Engineer: The target is the formate hydrogenlyase regulatory protein HycA from Actinomycetes: MPISYEPDYRTDTIGTYDGGQFFGSVTATLEDGTGANSDWYRFKRWYAVLHRFDHDGGHLDSQLWFAGTSEHEAASIDKAQAWLDALPGRVFGDIAIKLFHVETDGHVFGLVDESELYDGQDHAELLPDDLGFDPPWDGLYDT

The starting nanobody is: QVQLQESGGGLVQAGGSLRLSCAASGNYRSFRYSGWYRQAPGKEREFVAAISVGGKTNYADSVKGRFTISRDNAKNTVYLQMNSLKPEDTAVYYCASLLYDYWGQGTQVTVSS

Predicted structure:
């Protein structure tokens, strides 16, 4: 799965390092039913995220750090930046990775096939970041 | 930026029906958690209905049984079927993507007595 480096959008902390490829992000999870509460934004669960891959796009490991609810986004940014700064030979740029997932706190993190939810149309989703990928698989995504 | 665009609003007599649609413009193809809100003159914006990509729904008590939210994931489109409309349903209706806080410009619904 190609993923384009877009420093002004959602993929501003992805690239290569001495060990392979990486996908860094700060993202949040929501529970089903949160929309019924008008204060739903206060119940976002914020994470610092770093996924690491070999040079062929195979998943190696993931670092996932739960910072807290709505007011903890800044702590997640600081944590993610520390992880990115520790990557030897880090260069931001386009990546190409395989599907993968990990689970924490009842939520899926990863790049998953969600074609079943789209009436069998080919669709992959990066969760929980909510980046949608479709044919022709050109590295472009939507939110 | 991504823009959500509502359609289907208008003037209708009490007891009538309307169907609102919400479509994305630009490069917006993922729509995991979406909903409808409304704002009447002089009131705060209030929740109406929400739907997840998996089809789970939630409704405000004031519209439950009368309104139905649905989605077409392949088209990234969300619908609000509004039946048994009352004058108190008069408002501007906004479509929203809740994870990224994207909002439409709104569509006016006016229910005459």
């Amino acid at each position: 799965m190609p993923i384009s480096y877009e420093p002004d959008y959602r993929t501003d902390t992805i690239g290569t390092y001495d060990g392979g490829q990486f996908f860094g992000s700060v993202t949040a999870t929501l529970e089903d039913g949160t929309g019924a509460n008008s204060d739903w934004y206060r119940f976002k669960r914020w994470y610092a995220v770093l996924h690491r891959f070999d040079h062929d796009g195979g998943h190696l490991d993931s670092q996932l750090w739960f910072a807290g609810t709505s007011e903890h986004e800044a702590a997640s940014i600081d944590k993610a930046q520390a992880w990115l700064d520790a990557l030897p030979g880090r260069v931001f740029g386009d990546i190409a990775i395989k599907l993968f997932h990990v689970e924490t706190d009842g939520h899926v993190f990863g790049l998953v096939d969600e074609s079943e939810l789209y009436d069998g149309q080919d669709h992959a989703e990066l969760l929980p970041d909510d980046l949608g990928f479709d044919p022709p698989w050109d590295g472009l995504y939507d939110t | 930026q991504v823009q959500l665009q509502e359609s289907g609003g208008g003037l209708v007599q009490a007891g009538g029906s309307l169907r609102l649609s919400c479509a994305a413009s630009g490069n917006y193809r993922s729509f995991r958690y979406s909903g409808w809100y409304r704002q009447a003159p002089g009131k705060e914006r209030e929740f109406v209905a929400a739907i997840s990509v998996g089809g789970k729904t939630n409704y405000a008590d004031s519209v439950k049984g009368r309104f139905t939210i649905s989605r077409d994931n392949a088209k990234n489109t969300v619908y609000l079927q509004m039946n048994s409309l009352k004058p108190e349903d008069t408002a501007v209706y906004y479509c929203a993507s809740l994870l990224y806080d994207y909002w439409g410009q709104g569509t006016q619904v006016t229910v005459s007595s």

Analyst: All structures and binding outcomes here are computed predictions, not measurements.

Engineer: Numbering sequentially along each chain, is there any binding benefit from Arg32→Lys in the binder's CDR1?

Analyst: None. It's a predicted liability. Neither version has a reliable placement on the target, so contacts can't explain why. The starting design remains the template, the best design so far.

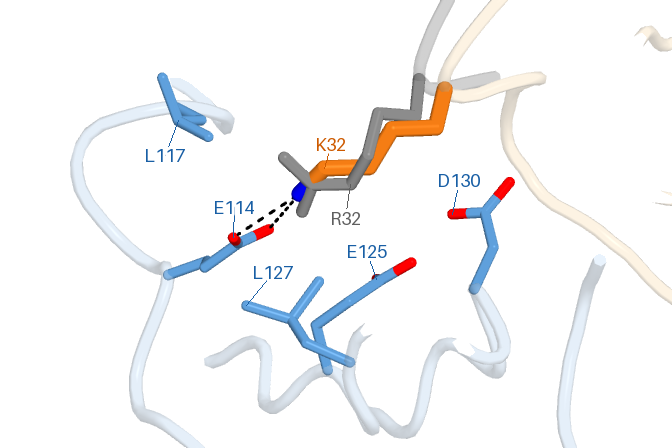
Arg32→Lys, with the old side chain in gray, the new one in orange, and target residues including Glu114, Glu125 and Asp130 in blue. Throughout, dashed lines are the polar contacts of just the one model drawn; a bond that most other predictions lack is treated as absent in the text.

Engineer: Good or bad for binding: Tyr28→Arg with Arg29→Asn, both in CDR1?

Analyst: Good, as modelled. The binder now settles into a pose, with Arg28 grazing target Asp142 and Asn29 grazing target Asp142 and Thr143. Such light contacts explain little, and neither replacement can take the credit alone. Both enter the template.

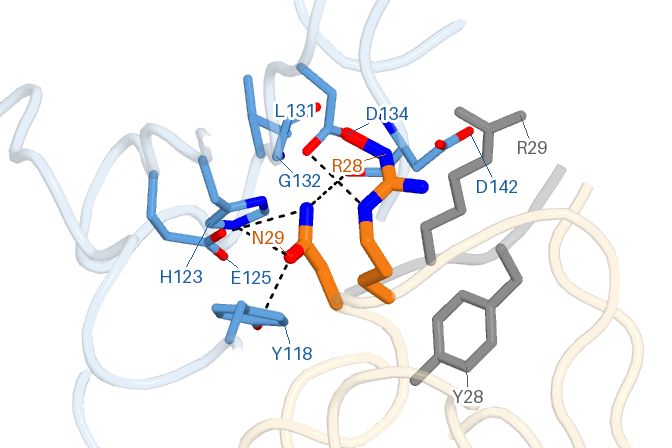
Tyr28→Arg and Arg29→Asn near target Tyr118, Glu125 and Asp142, with the old binder laid onto the new pose.

Engineer: True or false: relative to the template, Leu99→Lys in CDR3 would favor binding.

Analyst: True, in the prediction. Leu99 rests against target Ala28, Leu30 and Asp130. Lysine keeps the Leu30 contact and a backbone hydrogen bond to target Lys44, while adding a salt bridge with Asp130 and hydrogen bonds to the target backbone at Ala28 and Pro128. Its hydrocarbon stem and charged tip probably suit this partly greasy, partly acidic site.

The pose also shifts: binder Asn29 engages more closely, while binder Arg32, Leu98 and Tyr100 lose contacts with target Leu127, Lys44 and Arg10, respectively. Lys99 is carried forward.

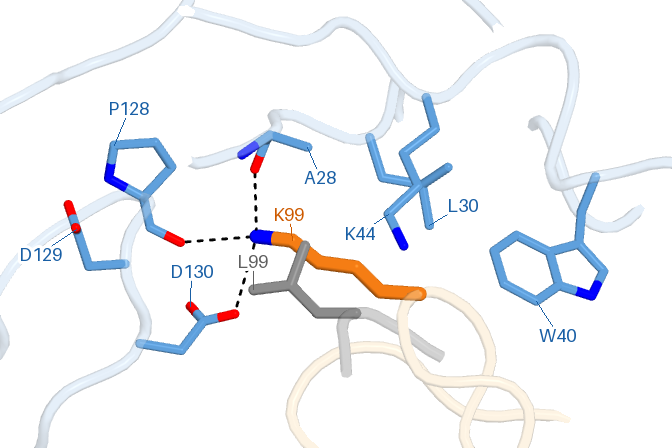
Leu99→Lys with target Ala28, Leu30, Pro128 and Asp130.

Engineer: Weaker or stronger: the binder with Leu98→Ile and Asp101→Asn in CDR3?

Analyst: Stronger, by prediction. Both positions lie against target Trp40 before and after, but Ile98 adds a backbone hydrogen bond to it and touches target Gly35. Binder framework residues Tyr37 and Trp103 also reach Trp40, and binder Arg32 gains a hydrogen bond to target Tyr118. A snugger fit around the tryptophan may be the reason, though the replacements aren't separated. Both join the template.

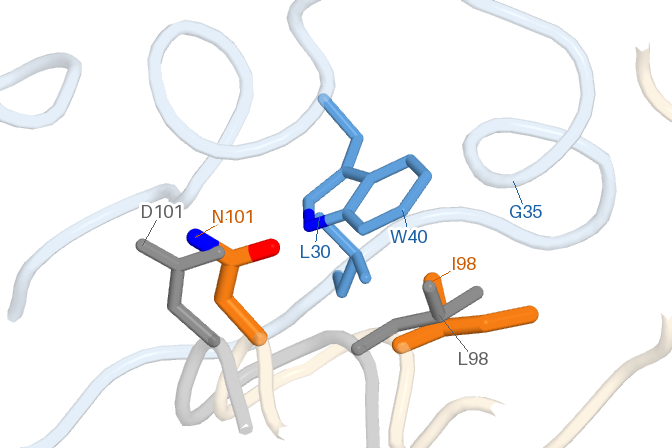
Leu98→Ile and Asp101→Asn with target Leu30, Gly35 and Trp40.

Engineer: Any binding benefit from Phe31→Met in CDR1 with Tyr100→Arg in CDR3?

Analyst: None. It's a large predicted liability, and the binder has no dependable pose. In the template, Phe31 makes no consistent target contact, whereas Tyr100 leans on target Asp130 and hydrogen-bonds to it. That casts suspicion on position 100, but this step doesn't isolate it. Neither replacement is kept.

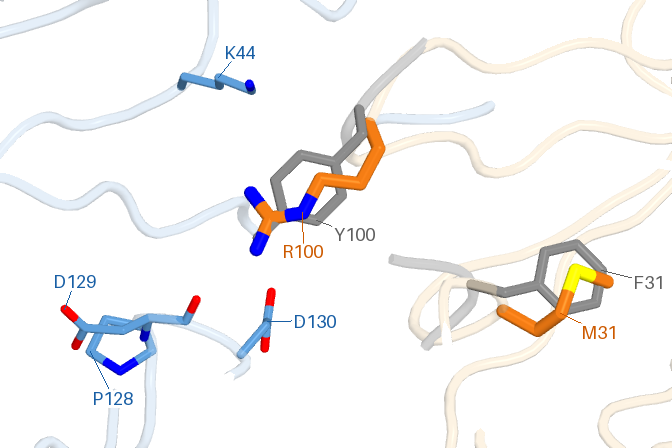
Tyr100→Arg and Phe31→Met, overlaid on the template's pose, with target Lys44, Asp129 and Asp130.

Engineer: Good or bad for binding: Gly54→Arg in CDR2 together with Tyr100→Arg?

Analyst: Bad, by a wide predicted margin. Gly54 only brushes target Leu117, while the tyrosine that contacts target Asp130 is again removed, and the variant can't be placed with confidence. The shared replacement looks the likelier cause. The template stands.

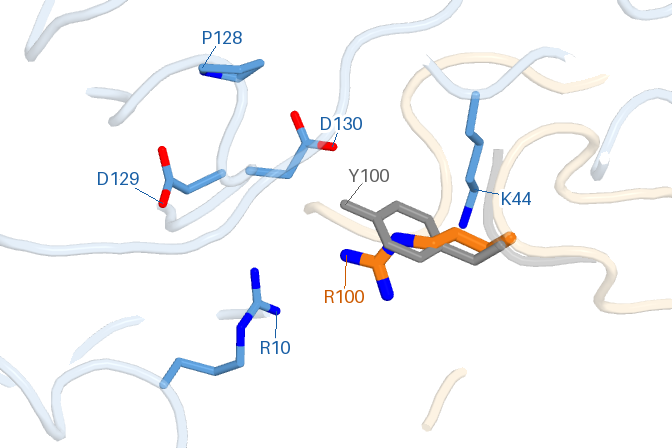
Tyr100→Arg, overlaid on the template's pose, near target Arg10, Lys44 and Asp130.

Engineer: True or false: Asn29→Ser in CDR1 would favor binding over the template.

Analyst: False; predicted binding is about the same. Asn29 hydrogen-bonds to target Glu125 and the backbones of Asp130 and Thr143, and sits against Asp142 and Thr143. Serine keeps the Glu125 bond, touches Asp130 and Thr143, and bonds to the backbone of target Gly132. Elsewhere, binder Asn27 gains packing against Thr143 and binder Arg32 loses its bond to target Tyr118. One small polar residue seems able to stand in for another. The template keeps Asn29.

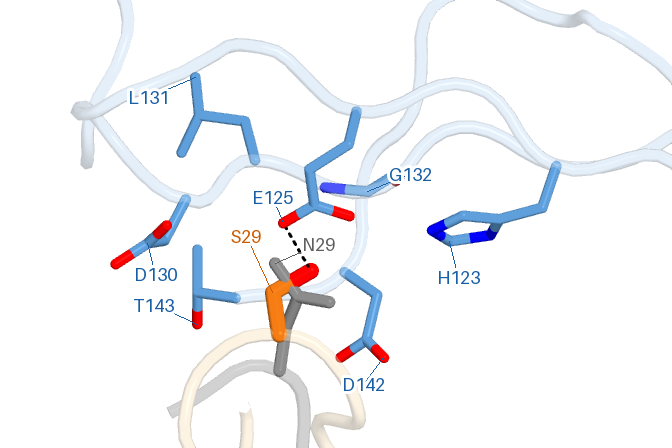
Asn29→Ser with target Glu125, Asp130, Gly132 and Thr143.

Engineer: Weaker or stronger: the binder with both Asn29→Ser and Tyr100→Arg?

Analyst: Much weaker, as computed. The template's contacts from these positions, including those to target Glu125 and Asp130, give way to an uncertain pose. Since serine alone is about neutral, Tyr100→Arg is probably responsible. The pair is dropped.

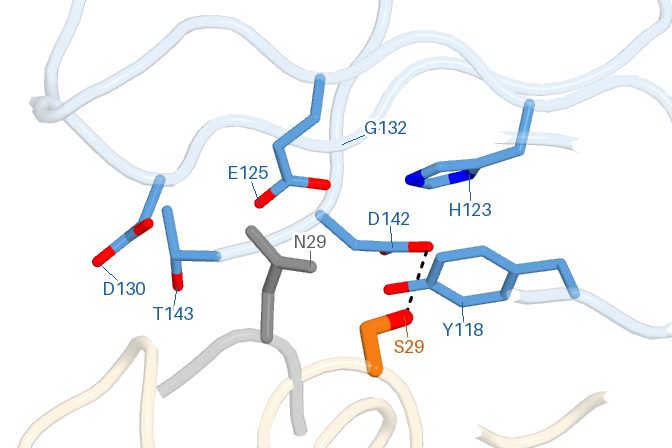
Asn29→Ser with target Tyr118, Glu125, Asp130 and Thr143.

Engineer: Any binding benefit from Gly54→Arg alone?

Analyst: No benefit and no harm is predicted. Where glycine skims target Leu117, arginine lies against it and forms salt bridges with target Glu114 and Glu116. However, binder Ile98 loses its backbone hydrogen bond to target Trp40. That loss, or the cost of ordering a long side chain and stripping away its water, may cancel the gain. Gly54 stays.

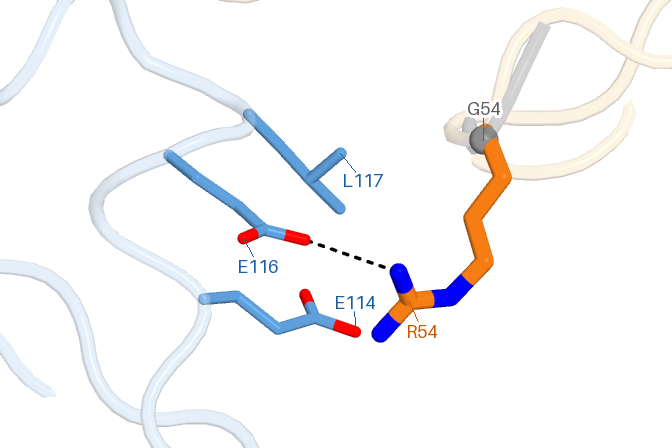
Gly54→Arg with target Glu114, Glu116 and Leu117.

Engineer: Good or bad for binding: Asn29→Ser with Asn58→Asp in CDR2?

Analyst: Neither good nor bad, in the prediction. Ser29 again bonds to target Glu125 and the Gly132 backbone. Binder position 58 hardly reaches target Gly33 and Ala36 as either residue, which may be why its charge matters little. Binder Asn27 and Arg28 gain packing on target Thr143 and Tyr118, respectively, while Arg32 loses its bond to that tyrosine. The template is unchanged.

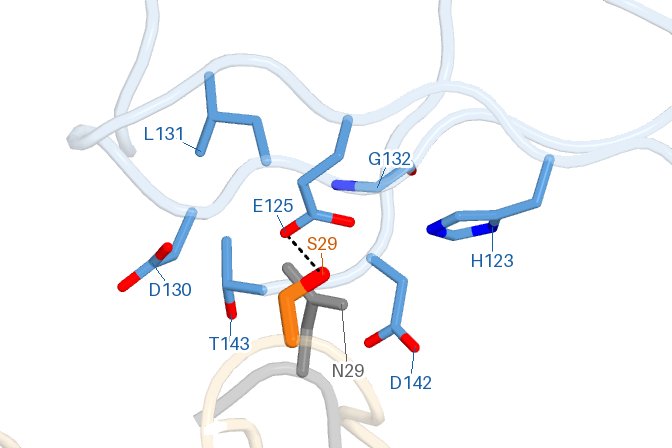
Asn29→Ser with target Glu125, Gly132, Asp142 and Thr143.

Engineer: True or false: Ser34→Ala in CDR1 with Tyr100→Arg would favor binding.

Analyst: False; the pair is expected to disfavor binding heavily. Ser34 has no lasting target contact to lose, whereas Tyr100 has its hold on target Asp130. No convincing pose emerges, as with the earlier Arg100 variants, and neither replacement is adopted.

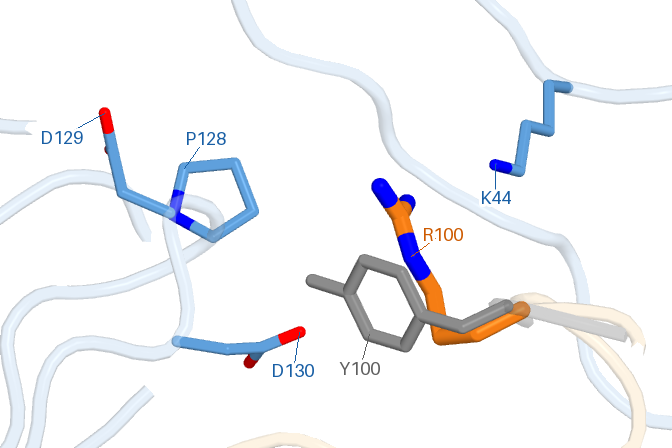
Tyr100→Arg, overlaid on the template's pose, near target Pro128, Asp129 and Asp130.

Engineer: Weaker or stronger: the binder with only Tyr100→Arg?

Analyst: Far weaker, as modelled. This replacement alone is enough to unsettle the pose, so it could account for the losses in the pairs containing it. Arginine might look like a natural partner for target Asp130, but tyrosine already offers a hydrogen bond and a flat packing surface. Binder Arg32 and Lys99 also pair with that aspartate, so another positive charge may crowd them. Tyr100 stays.

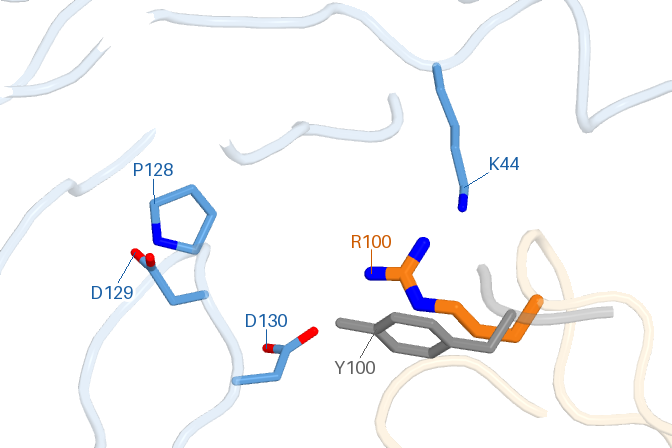
Tyr100→Arg, overlaid on the template's pose, beside target Lys44, Pro128 and Asp130.

Engineer: Any binding benefit from Tyr33→Val in CDR1 with Asn101→Arg in CDR3?

Analyst: None. It's a severe predicted liability. Tyr33 rests on target Leu30 and hydrogen-bonds to the backbone of target Gly33, while Asn101 lies against target Trp40. The variant has no trustworthy pose. Valine lacks tyrosine's reach and hydroxyl, and arginine may fit poorly beside Trp40, so either or both could be responsible. The template holds.

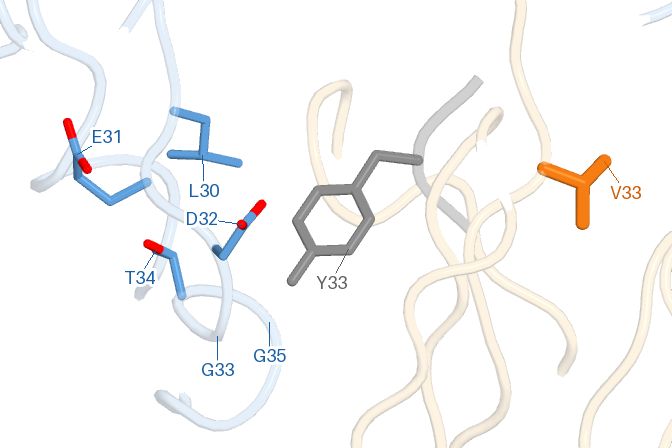
Tyr33→Val, overlaid on the template's pose, near target Leu30, Gly33 and Gly35.

Engineer: Good or bad for binding: Arg32→Ile with Asn101→Met?

Analyst: Very bad, by prediction, with no settled pose. Arg32 forms salt bridges with target Glu114, Glu125 and Asp130 and hydrogen-bonds to Tyr118, none of which an isoleucine side chain can do. Leaving that acidic cluster without the arginine is a plausible cause, but methionine also changes a neighbor of target Trp40, so the blame can't be assigned. Neither is kept.

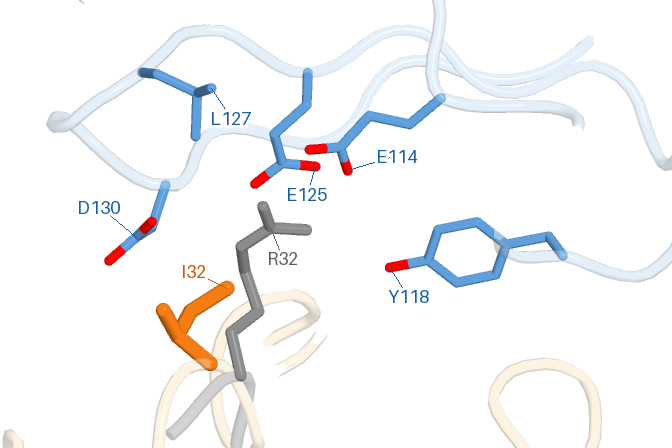
Arg32→Ile, overlaid on the template's pose, with target Glu114, Tyr118, Glu125 and Asp130.

Engineer: True or false: Asn29→Ala with Ile98→Leu would favor binding relative to the template.

Analyst: False; predicted binding is far worse. Ala29 loses asparagine's hydrogen bonds and only grazes target Asp142 and Thr143. Leu98 still touches target Trp40, but loses the backbone bond to it and the contact with target Gly35. Binder Asn27 and Ser30 also lose their bonds to Thr143, and Arg32 its bond to target Tyr118.

New contacts from binder Arg28 to target Asp142, and from binder Lys99 to target Thr27 and Asp129, apparently don't compensate. Both loops lose hydrogen bonds, so neither replacement can be singled out, and both are dropped.

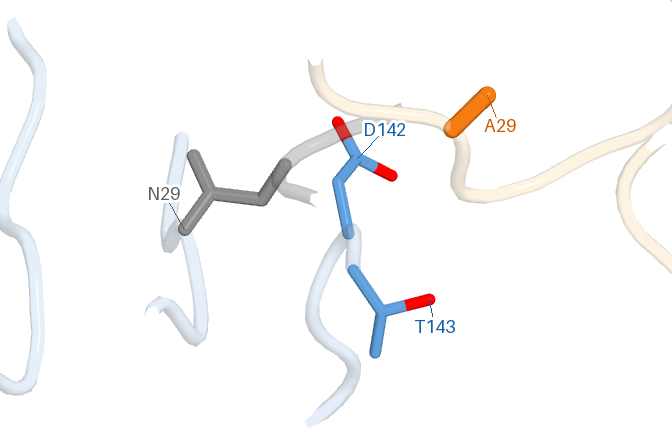
Asn29→Ala near target Asp142 and Thr143, with the old binder laid onto the new pose.

Engineer: Which design is best overall?

Analyst: The template from the fourth step, carrying Tyr28→Arg, Arg29→Asn, Leu98→Ile, Leu99→Lys and Asp101→Asn. Its predicted binding is far better than the start's, with moderate confidence in the interface. Its sequence is: QVQLQESGGGLVQAGGSLRLSCAASGNRNSFRYSGWYRQAPGKEREFVAAISVGGKTNYADSVKGRFTISRDNAKNTVYLQMNSLKPEDTAVYYCASIKYNYWGQGTQVTVSS

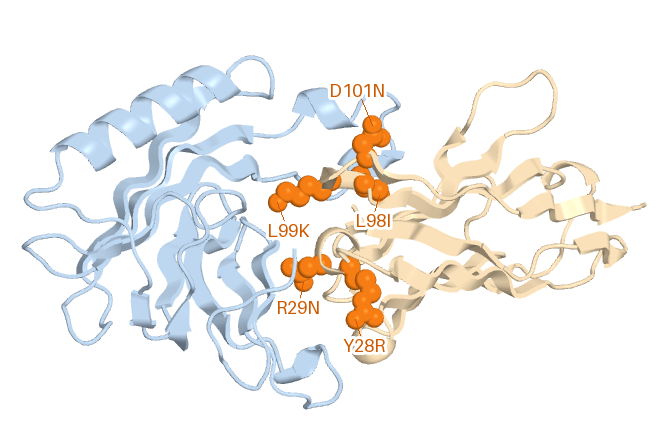
The final complex, with the target in pale blue, the binder in pale orange, and side chains that differ from the start as orange spheres.

Engineer: What does this target want from a binder?

Analyst: The predictions favor positive charge at particular places on its acidic surface: binder Arg32 facing target Glu114, Glu125 and Asp130, and binder Lys99 reaching Asp130 and the nearby backbone. At binder position 100 they favor tyrosine over arginine, and at 29 a small hydrogen-bonding side chain, asparagine or serine. They also favor close packing around target Trp40, supplied by binder Ile98, Asn101, Tyr37 and Trp103, with binder Tyr33 covering target Leu30.

They argue against adding positive charge just because the target is acidic: Arg54 makes salt bridges for no net gain, and Arg100 is strongly disfavored wherever it appears. The pairs Val33 with Arg101, Ile32 with Met101, and Ala29 with Leu98 are also best avoided, although the predictions don't separate the members of each pair.